Biochemist: The target is the CRISPR-associated endonuclease Cas1 from Planktothrix, possibly just one domain: MISLHPSPTDPINSLLSLGYTLLSQNVCSFIELAGLHTHFGNLHVPRDNHPALVSDLMEEFRAQIVDSFVSYLVNSKILLLEDFTSPDELGGVYLQPDALKKYLKHWEEKLYSEVTHPQTGYKVSLRRCIELQVREYIAALMGEVEVYRPMIWKN

The starting design is a 75-residue minibinder: MSEEEIIEELKEEFEEKRETLKELVKKNNDKEAEELEEIFERVYVRIQRSGDDEDQIRALQTFIAYLSNFIEELQ

Modelled complex:
């Protein structure tokens, strides 16, 4: 039996699952970009380290980016119950095509929205915050800094 | 079955459903459906760059489900 990711069975879990997937893709993209720009030579973060790196960084951003984003979509009534499919054969509930387009549009807007960086105090995009943490983590892995400092968000 | 083998099977399923969607988009001459097909193409490219097997499996399963629902809607 193949071990598969369980289907989301309710609208909120469907929105969270999609957001976690999108966040993971962004983190992975920044890892590749950081590997290309950390050295003039071909110094790259080894591929075998990518899964652990992605997992560690996801824990730092999950609540601040995805959970808050899903809450915003629901509380603002941008997405409503009728925007979801009926359960499929596995009980999975997913966004209708028009709602998926709205989700992805608002996701992009969220990533480019400005926040106050918790450590520097500068206003930067959330996308930039992720990029900076990826670079910091890679620097720690390569021994260029002594201590990795996770991003801590003010509640 | 190894996670690498699972990923390859899911990639094949994703590609088959993408081809089905492309044919339905052409047949229906549906501009909105064309935009969604382009989104799925971009999503697939990004999934292939993930280094975490669990994340790739999750992403492929999620977007296969979305493709399947959209194909059913257009048929």

How does it sit?

Structural biologist: Mainly on its second and third helices. Binder Leu36, Tyr66 and Phe70 cover a patch between target Tyr94 and Lys101, while binder Arg46 and Phe63 meet the target helix bearing Leu18 and Gln25. All structures and binding effects here are computed predictions, not measurements.

Biochemist: Would you expect the binder change R46H to destabilise the complex?

Structural biologist: No, it is likely stabilised. Arginine lay against target Gln25; the shorter histidine keeps that contact and hydrogen-bonds to target Ser24. The binder also shifts, so that bond may be only part of the reason. This becomes the working design, our best so far.

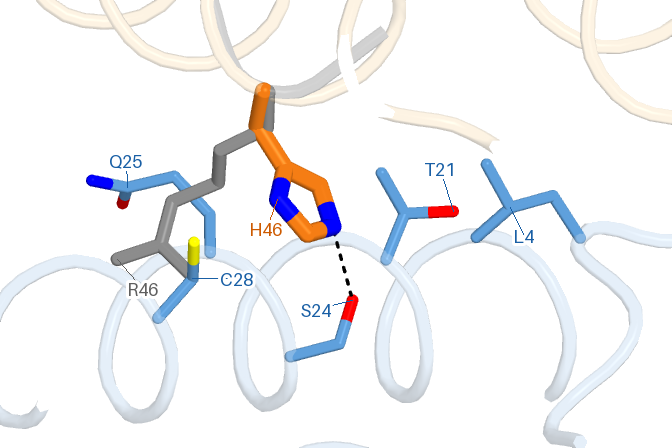
R46H near target Ser24, Gln25 and Cys28, with the old binder overlaid on the new pose (old side chain gray, new orange, target blue). Throughout, dashed lines are the polar contacts of just the one model drawn; some don't hold up in repeat predictions, and the text doesn't count them.

Biochemist: How does F63M compare with the working design?

Structural biologist: Its predicted affinity falls short. Binder Phe63 rests on target Leu18 and Thr21, whereas methionine finds no lasting contact and the binder moves. The ring probably fills that surface better, and it stays.

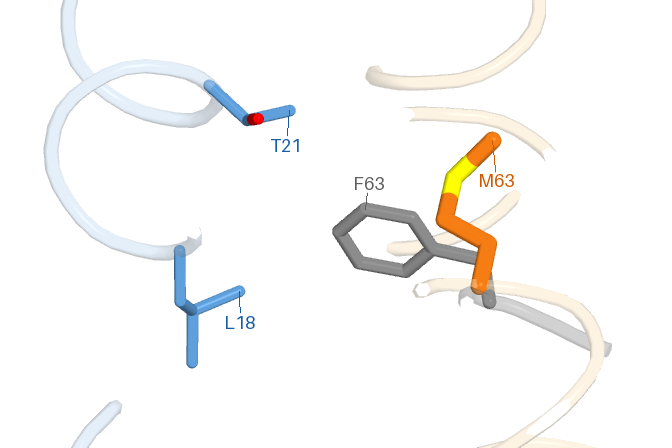
F63M beside target Leu18 and Thr21.

Biochemist: Does F40H with R58Y bind more poorly, as my colleague thinks?

Structural biologist: Yes, far more poorly, by prediction. Binder Phe40 only grazed target Leu100, and binder Arg58 target Ser3 and His5. The variant cannot be placed reliably, and such faint contacts explain little about either change.

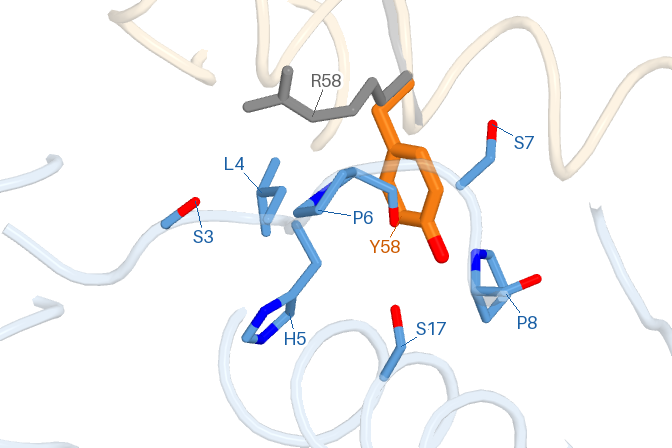
R58Y overlaid on the earlier pose, near target Ser3, His5 and Ser17.

Biochemist: Is E32Q worth pursuing?

Structural biologist: Not here; predicted binding is much worse. Binder Glu32 lay against target Lys101, and with neutral glutamine no dependable arrangement emerges. That contact alone doesn't establish why.

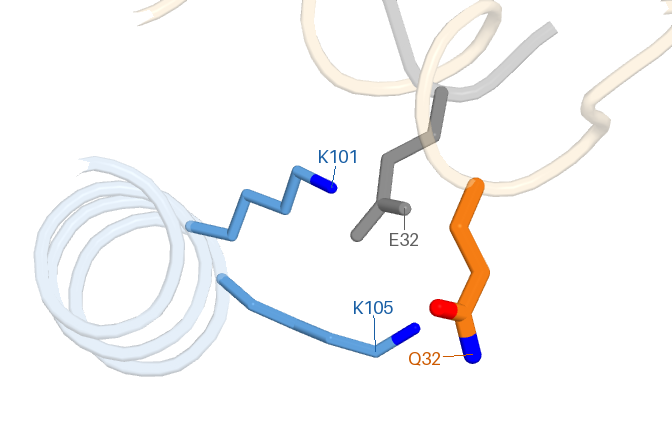
E32Q near target Lys101 and Lys105.

Biochemist: Would S50N destabilise the complex?

Structural biologist: No, it likely stabilises it. Serine only brushed target Pro51. Asparagine reaches target Cys28 and hydrogen-bonds to target Glu32 and His50 as the binder resettles. Its longer amide, both donor and acceptor, plausibly suits this partly polar spot. S50N joins the working design.

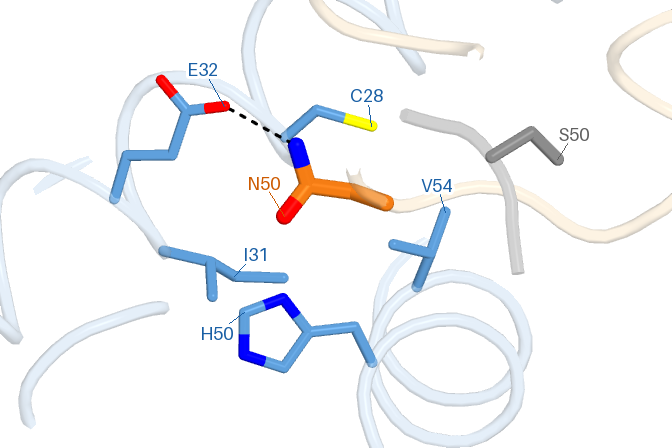
S50N near target Cys28, Glu32 and His50, with the old binder overlaid on the new pose.

Biochemist: How does I57L with Y66F compare in affinity?

Structural biologist: It is predicted to fall far short, with no trustworthy placement. Binder Ile57 touched target His5. Binder Tyr66 sat against target Tyr94, Leu95 and Leu100, hydrogen-bonding to the Leu95 backbone. Phenylalanine lacks the hydroxyl for that bond, but either change could be responsible.

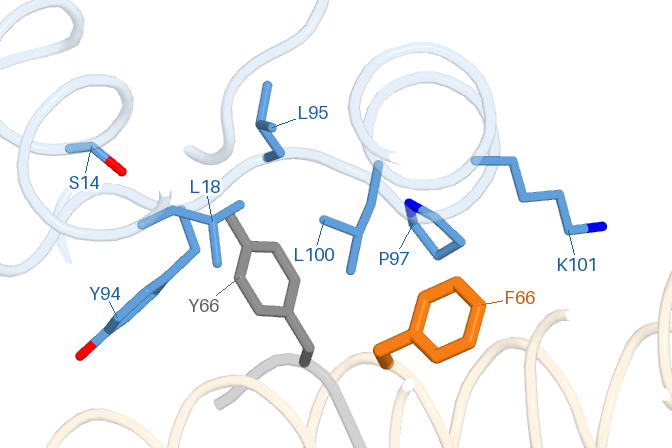
Y66F among target Tyr94, Leu95 and Leu100.

Biochemist: My colleague thinks L36R weakens binding. Does it?

Structural biologist: Yes, greatly, in the prediction. Leucine nestled against target Lys101 and Leu104; with arginine, the binder's position is uncertain. A positive charge probably suits neither the lysine nor its greasy neighbour.

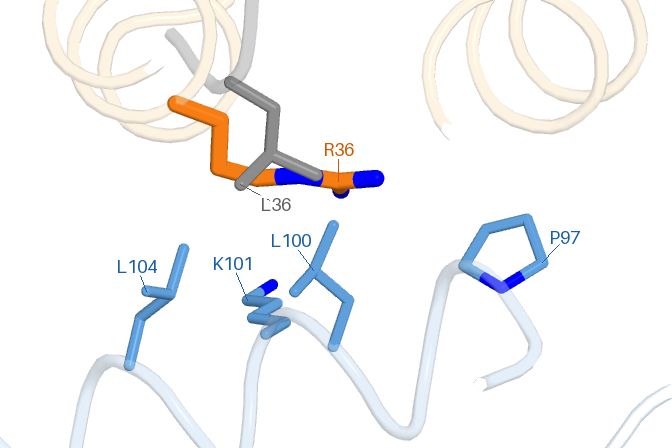
L36R near target Lys101 and Leu104.

Biochemist: Is E32P with Y66K worth pursuing?

Structural biologist: No, expected binding is far worse, with no convincing fit. Proline cannot keep binder Glu32's current salt bridge to target Lys101 and may distort the helix. Lysine removes the binder's ring from target Tyr94, Leu95 and Leu100. Their effects cannot be separated.

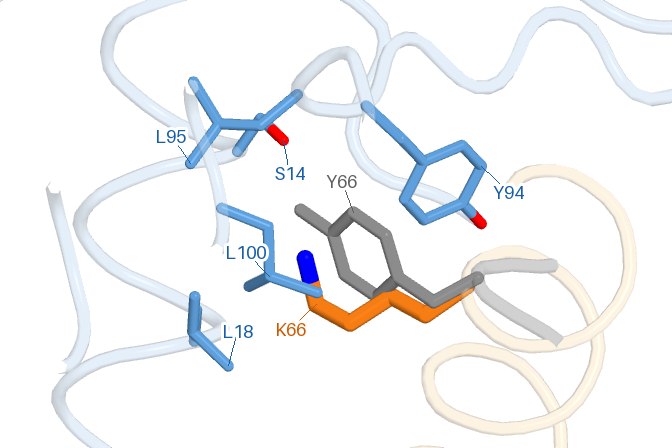
Y66K overlaid on the earlier pose, near target Tyr94, Leu95 and Leu100.

Biochemist: Would you expect A65G with E72K to destabilise the complex?

Structural biologist: No, it is likely much more stable. Glycine only skims target Tyr94, where alanine rested, and binder position 72 makes no persistent contact either way. Elsewhere, binder Leu36 gains target Pro97 and Leu100, and binder Glu32 also reaches that proline, while binder Phe70 and Glu73 lose contacts. This repacking may help, though neither change can take sole credit. Both are carried forward.

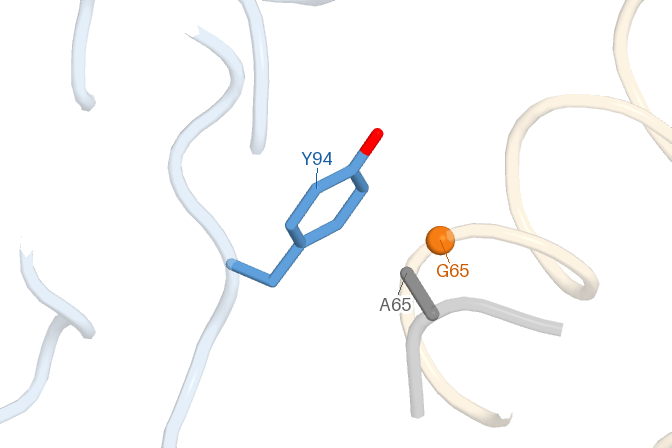
A65G beside target Tyr94.

Biochemist: How does H46L compare with this working design?

Structural biologist: Its modelled affinity is far lower, and its placement unresolved. Binder His46 now lies on target Gln25 and hydrogen-bonds to target Ser29 and Glu32. Leucine's side chain cannot form those bonds, which probably matters on such a polar surface.

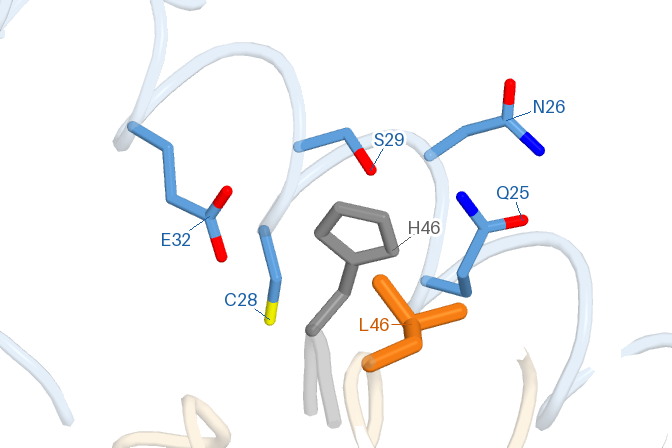
H46L overlaid on the earlier pose, near target Gln25, Ser29 and Glu32.

Biochemist: Does Q61N bind more poorly, as my colleague suspects?

Structural biologist: No, predicted binding is comparable. The shorter asparagine gives up glutamine's contact with target His5, suggesting that contact contributes little. The working design keeps Gln61.

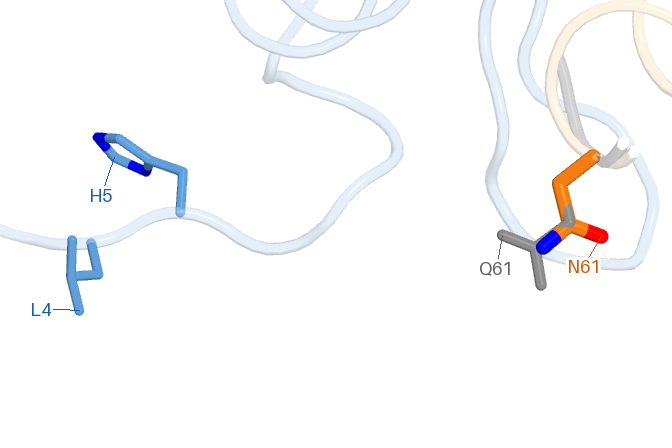
Q61N near target Leu4 and His5.

Biochemist: Is I47Q with Q61Y worth taking further?

Structural biologist: No, computed binding is much worse, without a reliable pose. Binder Ile47 pressed on target Thr21 and Gln25, and binder Gln61 on target His5. Polar glutamine may spoil the first site, or bulky tyrosine may crowd the second.

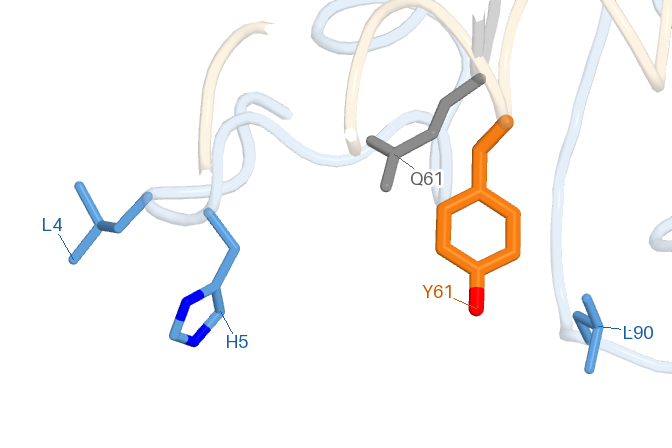
Q61Y near target Leu4, His5 and Leu90.

Biochemist: Would N50K destabilise the complex?

Structural biologist: Yes, likely severely. Binder Asn50 now tucks against target Cys28 and Ile31. Lysine may be too long or too charged for that niche, though there is no credible arrangement to inspect.

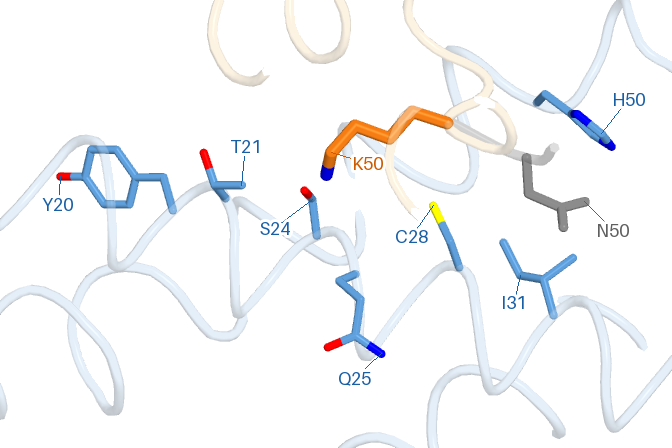
N50K overlaid on the earlier pose, near target Cys28, Ile31 and His50.

Biochemist: How does N69D compare in affinity?

Structural biologist: It is predicted to fall far short. Aspartate trades asparagine's contact with target Thr85 for target Pro97, and binder Asn50 loses target Ile31. The two side chains are similar in size, so the new negative charge is a plausible cause.

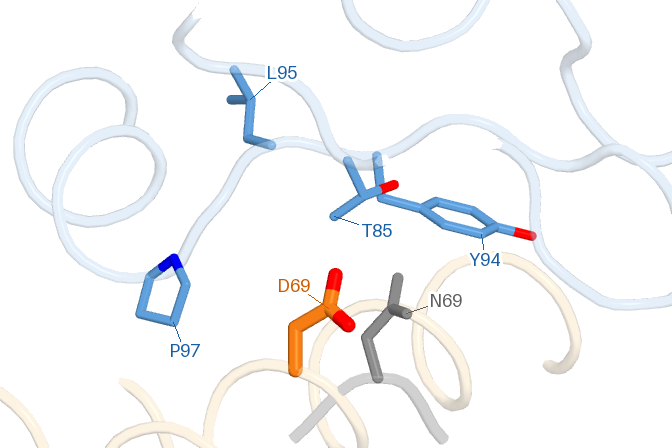
N69D near target Thr85 and Pro97.

Biochemist: My colleague expects F70M to weaken binding. Do you?

Structural biologist: No, modelled binding is about the same. Phenylalanine leans on target Pro97 and methionine only brushes it, so the ring seems dispensable here. The working design keeps Phe70.

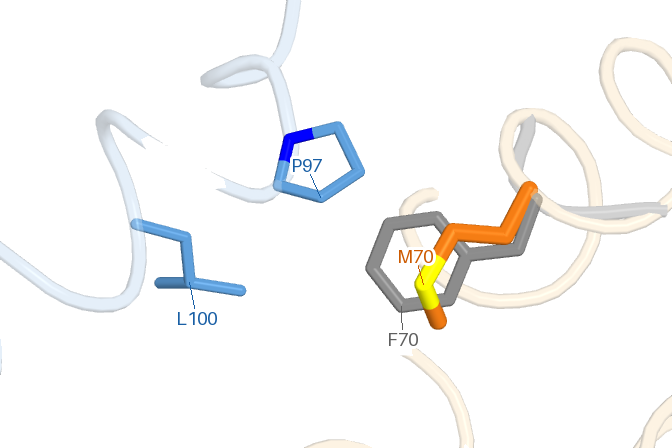
F70M near target Pro97 and Leu100.

Biochemist: Is I47K worth pursuing?

Structural biologist: No, it is expected to bind far worse. Lysine loses isoleucine's hold on target Thr21 and Gln25, perhaps because burying a charge is costly. The binder shifts: its Asp30 gains a salt bridge to target Lys101, but its Leu36 leaves target Pro97 and Lys101.

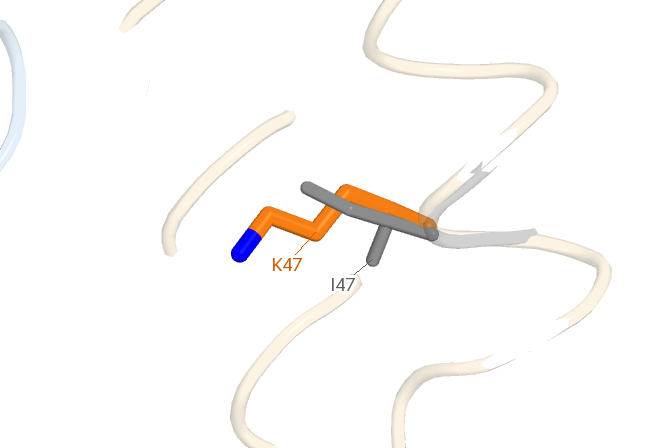
I47K with the old binder overlaid on the new pose, and no target residue near enough to draw.

Biochemist: Would E32Q destabilise the complex with the current working design?

Structural biologist: No, stability likely stays the same. Glutamine keeps glutamate's contacts with target Pro97 and Lys101 and adds a hydrogen bond to target Asp98. This change fared far worse before S50N, A65G and E72K, so its effect apparently depends on the surrounding design. Binder Glu32 stays.

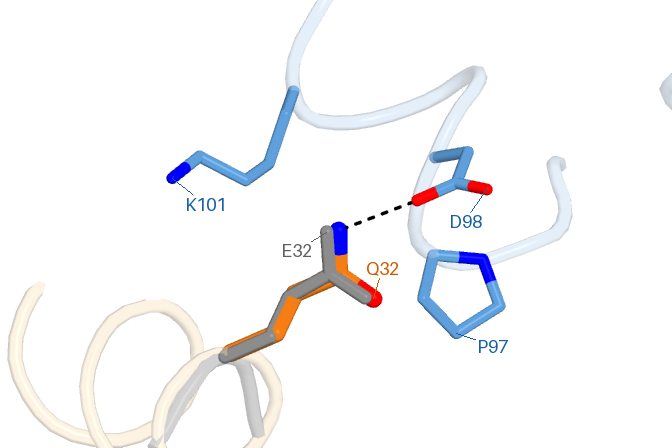
E32Q near target Pro97, Asp98 and Lys101.

Biochemist: How does M1L with E32V compare?

Structural biologist: Predicted affinity is much lower, with no clear docking position. Binder Met1 had no stable contact, while binder Glu32 met target Pro97 and Lys101. That casts suspicion on the short, branched valine, but this design doesn't isolate it.

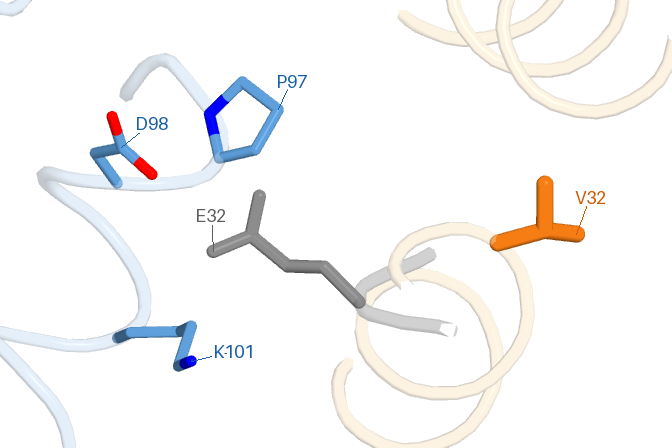
E32V overlaid on the earlier pose, near target Pro97, Asp98 and Lys101.

Biochemist: Does Y66I bind more poorly, as my colleague believes?

Structural biologist: Yes, the predicted loss is large. Isoleucine keeps target Tyr94 but loses tyrosine's contacts with target Leu95 and Leu100, including the backbone hydrogen bond. Binder Phe70 picks up target Leu100, yet binder Glu32 and Leu36 leave target Pro97. Tyrosine's reach and hydroxyl probably help secure this whole patch.

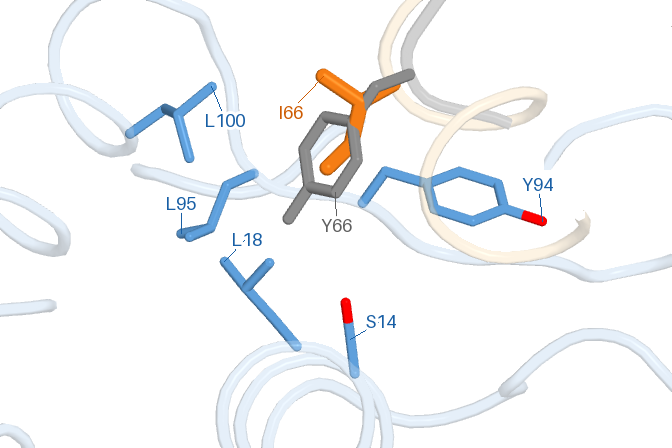
Y66I among target Tyr94, Leu95 and Leu100.

Biochemist: Which design is best overall?

Structural biologist: The one carrying R46H, S50N, A65G and E72K. It is predicted to bind far better than the start, with a confidently modelled interface.

Its sequence is: MSEEEIIEELKEEFEEKRETLKELVKKNNDKEAEELEEIFERVYVHIQRNGDDEDQIRALQTFIGYLSNFIKELQ

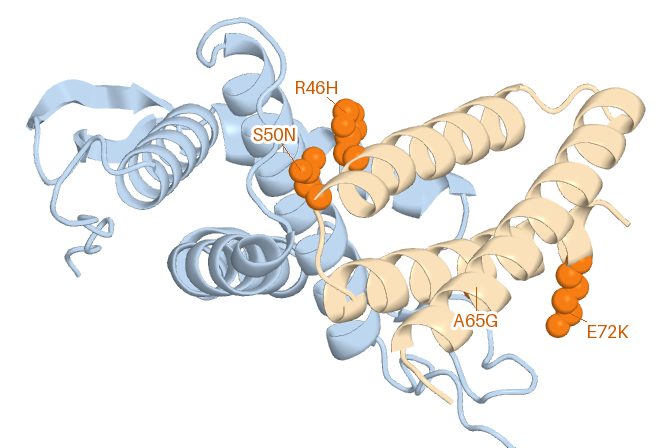
The final complex, with the target pale blue, the binder pale orange and side chains that differ from the start as orange spheres.

Biochemist: What does this target want from a binder?

Structural biologist: The predictions favor covering two patches. Between target Tyr94 and Lys101, they prefer nonpolar leucine at binder position 36, tyrosine at 66 for packing and a backbone hydrogen bond, and neutral asparagine nearby at 69. Along the target helix from Leu18 to Glu32, they prefer an aromatic ring at binder position 63, hydrophobic isoleucine at 47, hydrogen-bonding histidine at 46 and a compact amide at 50. Binder Gly65 and Lys72 are supported only as a pair.

The binder appears to tolerate asparagine at 61, methionine at 70 and, depending on context, glutamine at 32. The predictions argue against positive charges at binder positions 36, 47 and 50, a negative charge at 69, leucine at 46, and giving up the rings at 63 and 66.